The target is an RNA 2',3'-cyclic phosphodiesterase from an unclassified Candidatus Hydrogenedentes: MMRLFAAIPLPEASHAALHSLVHTLKPESGGVTWVKPDNMHLTLRFYGEVSEEQLPALSRYLEKHLAPYNAPELLVRGVGAFPSFKKPSVVWAGIETISGDIRGIQGTTEQAAREIGLAPKTHAFHPHVTIARLRKMATASVFASLLQPYQEPGGIPEFGPEFCAGKILLFRSLLTPRGPVYTIVREITLT

The starting design is a 65-residue minibinder: MKIKGYTEIAKLESSDGLELYAFKHKKTGEYAVVFKDFITKDYSELVSVPKEELDKLYDFFGYKR

Backbone model:
Amino acid sequence: MMRLFAAIPLPEASHAALHSLVHTLKPESGGVTWVKPDNMHLTLRFYGEVSEEQLPALSRYLEKHLAPYNAPELLVRGVGAFPSFKKPSVVWAGIETISGDIRGIQGTTEQAAREIGLAPKTHAFHPHVTIARLRKMATASVFASLLQPYQEPGGIPEFGPEFCAGKILLFRSLLTPRGPVYTIVREITLT
Amino acid sequence: MKIKGYTEIAKLESSDGLELYAFKHKKTGEYAVVFKDFITKDYSELVSVPKEELDKLYDFFGYKR
């Protein structure tokens, strides 16, 4: 069994900008799990546990049905927090679609799960990149103060340039004592 | 999920492996949430939320009541 997910990689400039954001938010943080910059992606679908026997069918479906899509243009923009900026448990960067059919692409990755017999998910798709998870409320109040500049229209930063999302990656996730490690299992190139 | 004094009223999963558990307090009717990361398997602490913030979370996760 392999833990797999489909994702769009971010350009190096966006990784650098998000790394700077993490540095700004990480002065003295206990109870925070930070996503490593190289692990920051736009996740389209987390498949969970996939058998080695299921992988070829999943890969063939993705390759065949993603190929007709033109590469969308995306922008990493804005900061969000769940459940709110005042009590953040999860902090994320937004992804704005400049052009292209990102929802159709995500829908295809969703349909690929059904084709290999995984349970359907009917959740709304809001493109984003998770950057931190907060485990303790004491840390959350400090974080809320740090997040205040990013709240509301006047604080909507951009993290890197607009980019052409020319690749969809199928990642394997391995959980280690130092956090998840992702390896590329398949790469699908869009036109 | 079981939390003392609370009733679980929803469990939602995002496409990226984040789980939201929503609760209502049995006596006060206050709403609260816990997030579970499917990748790391970690839980957040229980966080009280006003109904308006819970409704925004439901919209984000595509929950239909």

The site spans the target's strands and neighboring loops. It offers nonpolar surface at Phe46, Phe82, Pro83 and Val90, histidines at 123, 126 and 128, and positive charge at Arg3, Lys121 and Arg133.

All structures and binding effects here are computed estimates, untested by experiment. Each candidate edits the parent, the best design so far. Edited positions belong to the binder, and the residues they contact belong to the target.

## Candidate 1

Q: Leu18 rests on the target's Phe82 and Val90, Val47 on Lys87 and Met137, and Phe60 on Phe82, Trp92 and His126. What is the verdict on L18Q, V47F and F60S?

A: Strongly detrimental, by prediction. The model cannot place the binder reliably. Making two hydrophobic partners of Phe82 polar is a plausible cause, though no edit is tested alone.

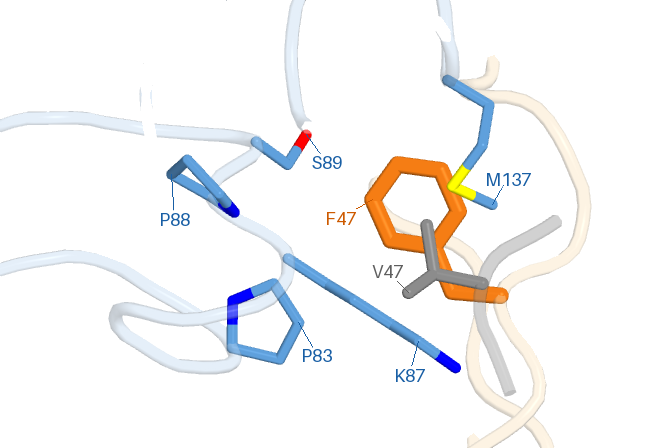
V47F near Pro83, Lys87 and Met137, with the old side chain gray, the new one orange and target residues blue. The close-ups each come from a single predicted structure, whose polar contacts are dashed; a bond that most other predictions lack is treated as absent in the text.

## Candidate 2

Q: Loop residue Ser15 touches the target's Arg45 and pairs backbones with Phe46. Phe38 also meets Phe46, while helical Glu53 grazes Ser84. Are S15Q, F38A and E53D together neutral for binding?

A: No, they are predicted to be beneficial, and this becomes the parent. Gln15 keeps the backbone pairing, hydrogen-bonds to the backbones of Thr43 and His126, and lies against Leu44, His123 and Phe125. Ala38 still touches Phe46, and Asp53 stays peripheral. Glutamine's longer reach may explain the gain, but the three edits share the credit.

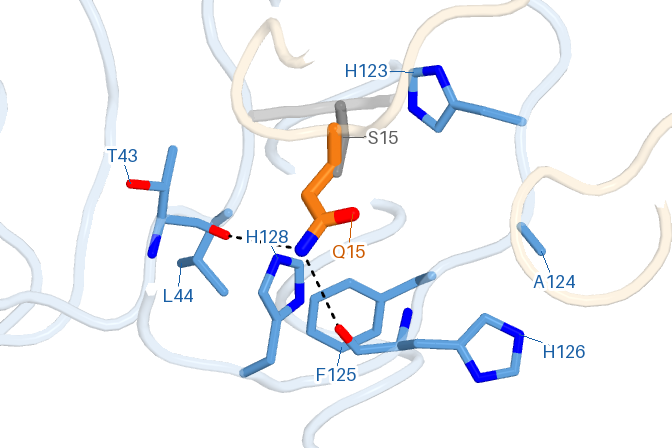
S15Q among the target's Thr43, Leu44, Phe125 and His126.

## Candidate 3

Q: Phe61, in the binder's helix, leans on Phe82 and pairs backbones with Ala124. If we introduce F61I, should we expect improvement?

A: No, expect a decline. Ile61 keeps the backbone bond but touches His123 instead of Phe82, and the binder's Gln15 loses its bond to His126. A shorter, branched side chain probably cannot replace the contact between aromatic rings.

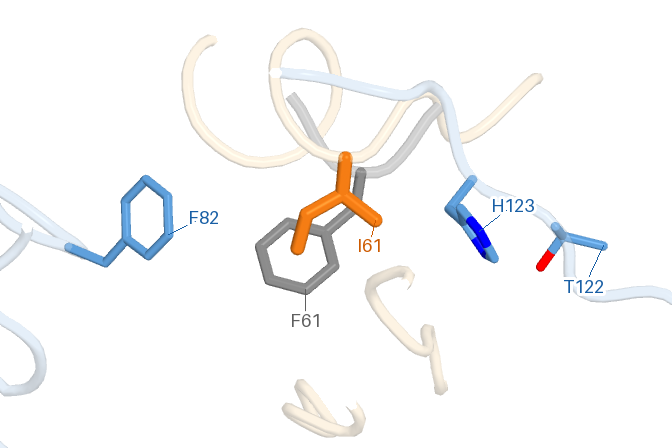
F61I with the target's Phe82 and His123.

## Candidate 4

Q: Glu13 forms a salt bridge with Lys121, and Phe35, on the binder's third strand, covers Phe82, Pro83, Ser89 and Val90. Should E13M with F35N be considered a gain-of-binding variant?

A: No, it is predicted to lose binding. Met13 moves to His123, Asn35 hydrogen-bonds to Ser89 and Leu134, and the pose shifts, breaking the bond from the binder's Asp16 to His128. The new polar contacts apparently cannot repay the loss of a charge pair and a hydrophobic cover.

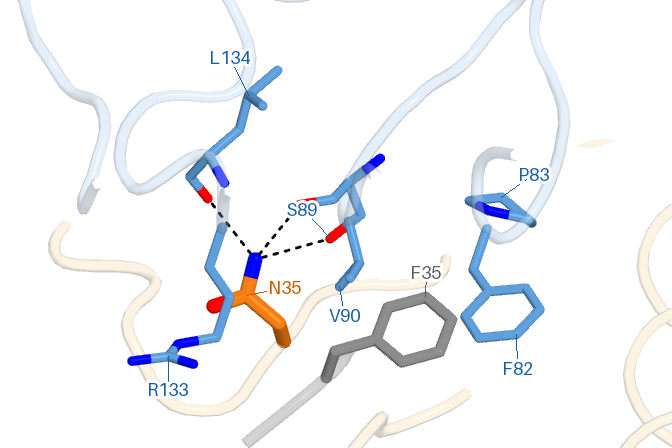
F35N beside the target's Phe82, Pro83, Ser89 and Leu134.

## Candidate 5

Q: Loop residue Glu45 lies along the target's Arg135 to Met137, and Phe60 sits against Phe82, Trp92, His126 and His128. Are E45F and F60W a help, a hindrance, or neither?

A: Neither, in the model, so the parent stays. Phe45 touches Arg135 and Met137 without the old hydrogen bonds. Trp60 keeps all its ring partners except Trp92, suggesting that another aromatic can serve here.

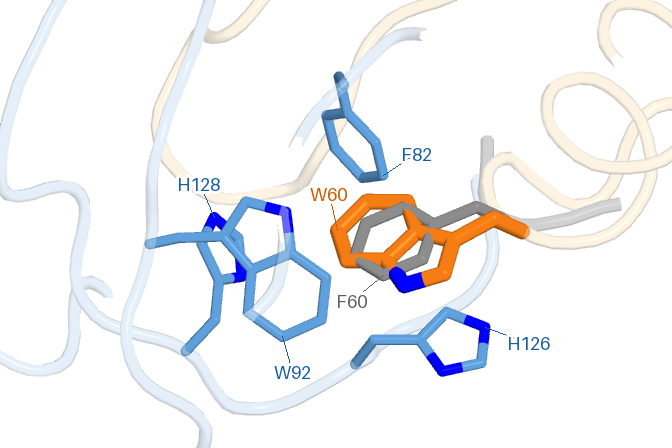
F60W with the target's Phe82, Trp92, His126 and His128.

## Candidate 6

Q: Leu57, in the helix, nestles against Phe82 and Pro83. What is the verdict on L57W?

A: The prediction is sharply detrimental. Trp57 touches the same two residues, so its own contacts do not explain the drop. Elsewhere the binder's Gln15 leaves Thr43 and Leu44, hinting that the bulky ring disturbs how the binder sits.

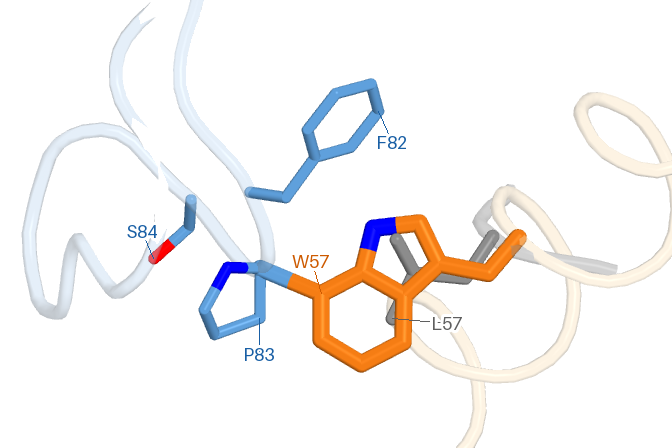
L57W next to the target's Phe82, Pro83 and Ser84.

## Candidate 7

Q: Asp16 touches Thr43 and hydrogen-bonds to His128, Asp37 forms a salt bridge with Arg133, and Asp53 brushes Pro83 and Ser84. Is the combination of D16Q, D37G and D53P neutral?

A: No, it is computed to be very detrimental. Gln16 keeps the His128 bond, but Gly37 loses the salt bridge, Pro53 hardly meets the target, and the pose moves. Glycine may loosen the strand and proline strain the helix, although their effects cannot be separated.

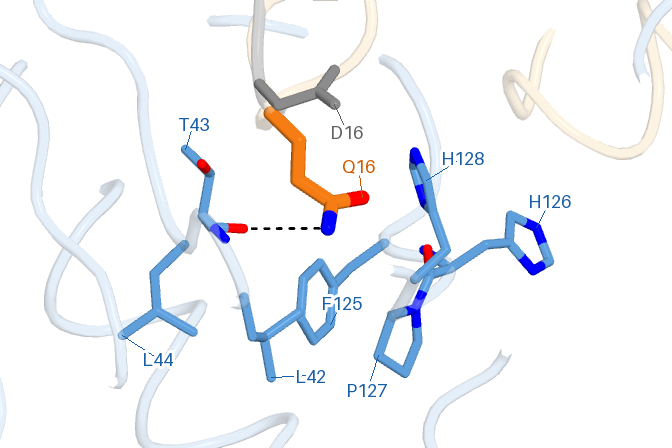
D16Q near the target's Thr43, Phe125 and His128.

## Candidate 8

Q: In this parent, loop residue Asp42 only grazes the target's Thr33. Should we expect D42Y to improve the binder?

A: Yes, improvement is expected, and this is the new parent. Tyr42 lies against Val90, Arg133, Leu134 and Arg135, and hydrogen-bonds to the backbones of Ser89 and Leu134. This lone edit earns the credit, probably because a large ring fills space that aspartate left unused.

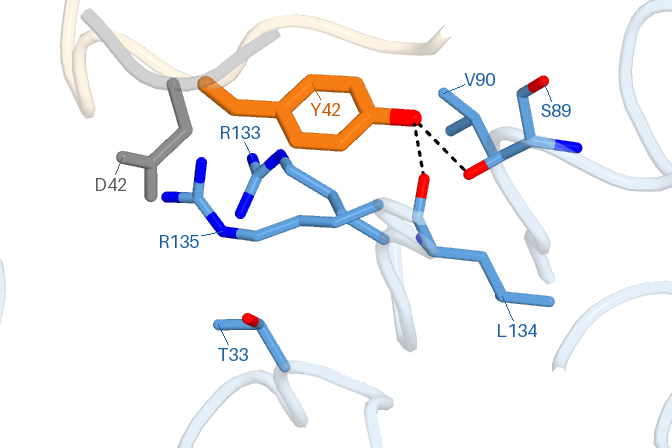
D42Y among the target's Ser89, Val90, Arg133 and Leu134.

## Candidate 9

Q: Glu45 now touches Lys136 and hydrogen-bonds to the backbone of Met137. Does E45D count as a gain-of-binding variant?

A: No, predicted binding is level, and the parent stands. Asp45 gives up those contacts and pairs backbones with Arg135, apparently an even trade.

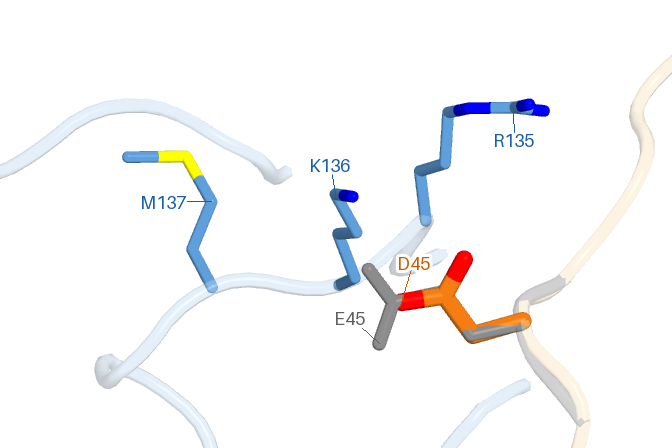
E45D beside the target's Arg135, Lys136 and Met137.

## Candidate 10

Q: Asp37 pairs with Arg133, while in the following loop Ile39 touches the target's Phe46 and Tyr182, and Lys41 touches Leu175. Do D37W, I39V and K41M help, hinder, or neither?

A: They are a predicted hindrance. Trp37 lies on Val90 and Arg133, and the binder's Tyr42 loses contact with both. Val39 falls short of firm contact, while Met41 keeps Leu175. Competition between the rings, the lost salt bridge and the smaller valine could all contribute.

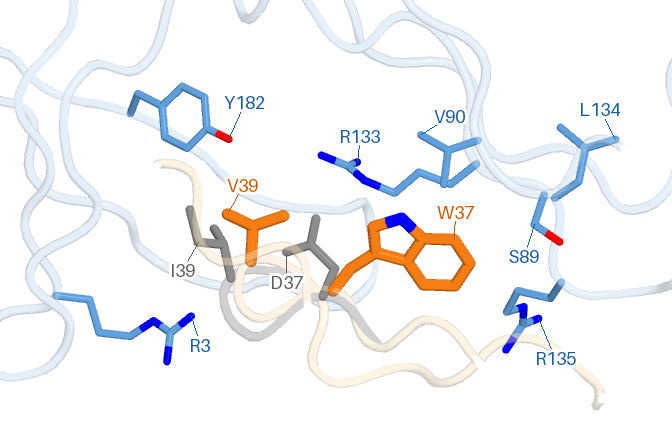
I39V and D37W with the target's Val90, Arg133 and Tyr182.

## Candidate 11

Q: Glu19, on the second strand, has no lasting target contact. Ile39 meets Phe46 and Tyr182, and Glu45 meets Lys136 and Met137. What is the verdict on E19L, I39R and E45D?

A: Neutral in the model, so none is kept. Leu19 stays out of contact, and Asp45 again pairs with Arg135. Arg39 retains Phe46 and hydrogen-bonds to Thr43, but approaches the like-charged Arg133, perhaps cancelling any benefit.

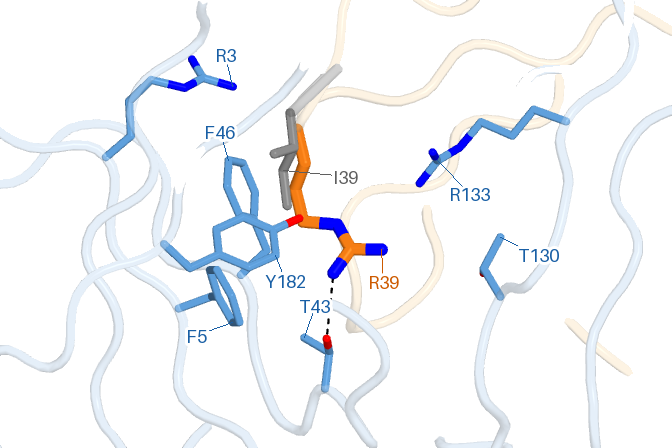
I39R near the target's Thr43, Phe46 and Arg133.

## Candidate 12

Q: Leu18, also on the second strand, sits against Phe82 and Val90. Is L18Y neutral as far as binding goes?

A: No, it is predicted to be detrimental. Tyr18 keeps Val90, reaches His128 and hydrogen-bonds to Thr130, but leaves Phe82. The binder's Gln15 also loses Thr43, Leu44 and His126. The longer ring likely fits too poorly for one new hydrogen bond to compensate.

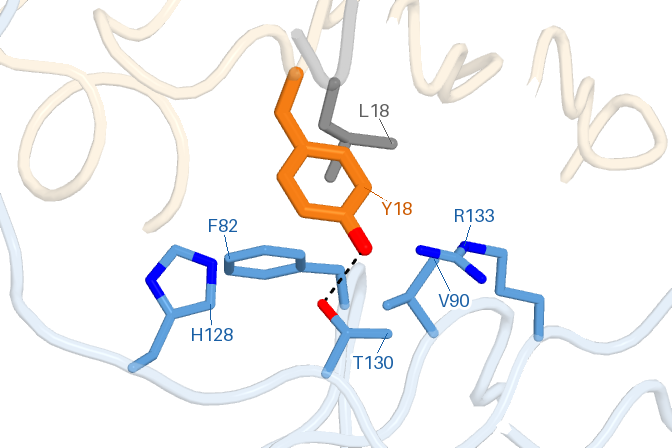
L18Y among the target's Phe82, Val90, His128 and Thr130.

## Candidate 13

Q: Asp16 engages Thr43 and His128, loop residue Thr40 touches Pro180, and Glu45 contacts Lys136 and Met137. If we introduce D16T, T40H and E45F, should the binder improve?

A: No, expect a steep decline. No reliable bound arrangement emerges, so contacts offer no explanation. E45F appeared in the neutral candidate 5, which tentatively points toward the other two edits.

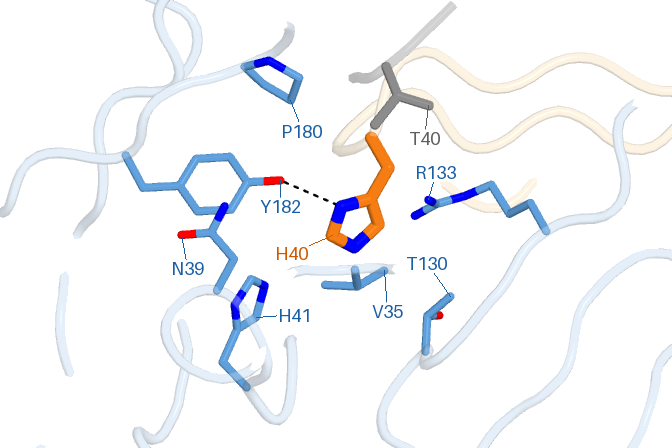
T40H near the target's Arg133, Pro180 and Tyr182.

## Candidate 14

Q: Glu13 pairs with Lys121, Thr40 touches Pro180, and Phe60 sits among Phe82, Trp92, His126 and His128. Do E13Q, T40G and F60E make a gain-of-binding variant?

A: No, predicted binding falls heavily. Gln13 keeps only an uncharged hydrogen bond and contact with Lys121, Gly40 loses its partner, and Glu60 scarcely reaches the rings. A carboxylate probably suits that aromatic patch badly, though all three edits weaken something.

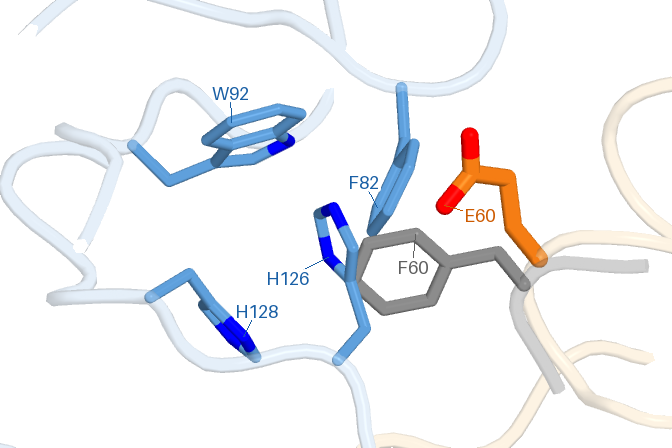
F60E facing the target's Phe82, Trp92, His126 and His128.

## Candidate 15

Q: Ile39 rests on Phe46 and Tyr182, and Glu45 on Lys136 and Met137. Are I39R and E45D, without E19L, a help, a hindrance, or neither?

A: Neither, by prediction, and the parent remains. Arg39 keeps Phe46 and bonds through its backbone to Arg3, while Asp45 pairs with Arg135. The nearby positive charge of Arg133 may again limit what arginine offers.

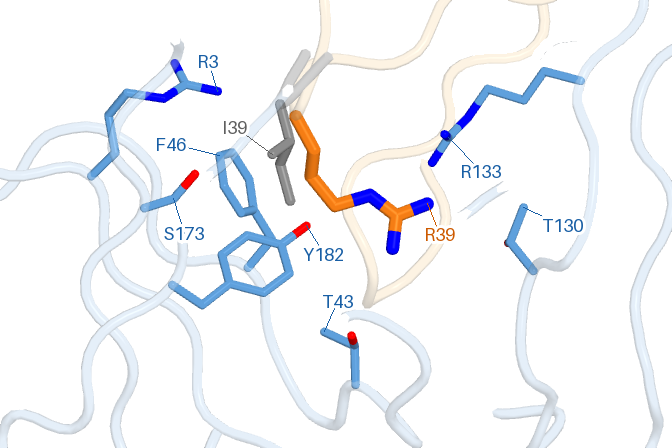
I39R with the target's Arg3, Phe46 and Arg133.

## Candidate 16

Q: Ile39 touches Phe46 and Tyr182. Tyr42 covers Val90 and Arg133 to Arg135, with hydrogen bonds to the backbones of Ser89 and Leu134. What is the verdict on I39D and Y42W?

A: Beneficial, the model predicts, making this the parent. Asp39 keeps Phe46, forms a salt bridge with Arg3 and hydrogen-bonds to Ser173 and Tyr182. Trp42 covers Ser89, Val90, Arg133 and Leu134 without tyrosine's hydrogen bonds. Better charge matching and a broader ring are both plausible reasons, and neither is isolated.

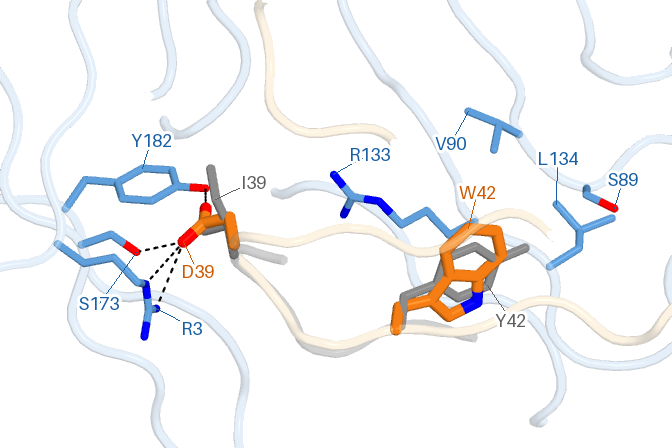
Y42W and I39D with the target's Arg3, Val90, Arg133, Ser173 and Tyr182.

## Candidate 17

Q: Glu45 lies against Arg135 and Lys136 and hydrogen-bonds to the backbone of Met137. Is E45Q a neutral change?

A: Yes, it is predicted to be neutral and is not kept. Gln45 makes the same contacts, suggesting that the negative charge contributes little.

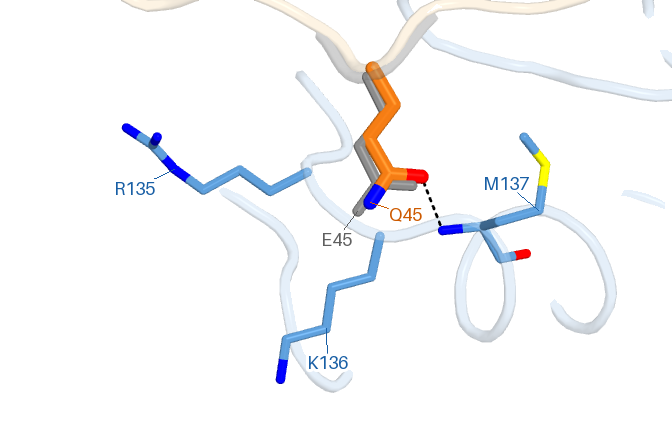
E45Q alongside the target's Arg135, Lys136 and Met137.

## What the target wants

The best design is candidate 16, carrying S15Q, F38A, I39D, D42W and E53D relative to the start: MKIKGYTEIAKLESQDGLELYAFKHKKTGEYAVVFKDADTKWYSELVSVPKEDLDKLYDFFGYKR

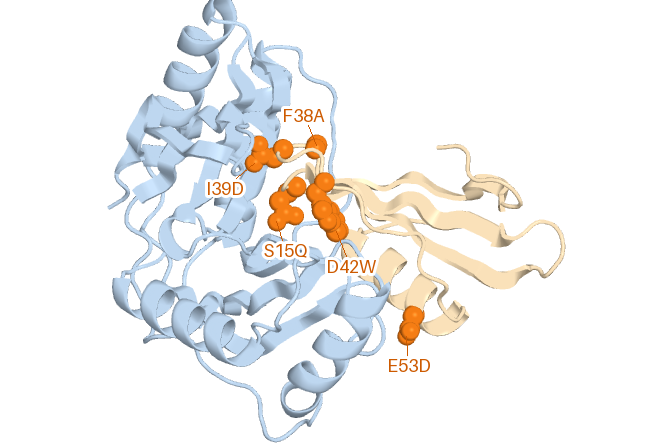
The final complex, with the target pale blue, the binder pale orange and side chains that differ from the start as orange spheres.

Its modeled interface is confident, and its predicted binding is far better than the starting design's.

The predictions favor a closely fitted hydrophobic cover over the target's Phe82, Pro83 and Val90, supplied by the binder's Leu18, Phe35, Leu57, Phe60 and Phe61. Single edits support leucine at 18 and 57 and phenylalanine at 61. They also support a large ring at binder position 42, against Val90, Arg133 and Leu134, where tyrosine helps alone and tryptophan features in the best design.

Around this core, the favored designs pair the binder's Glu13, Asp37 and Asp39 with the target's Lys121, Arg133 and Arg3. The binder's Gln15 bonds to the target's backbone, and Asp16 to His128. The evidence for these polar positions comes from combined edits. Binder position 45 appears tolerant.

The predictions argue against bulky rings at binder positions 18 and 57 and, less directly, against polar replacements in the hydrophobic cover, removing the salt bridges, or placing a ring at 37 that competes with the one at 42.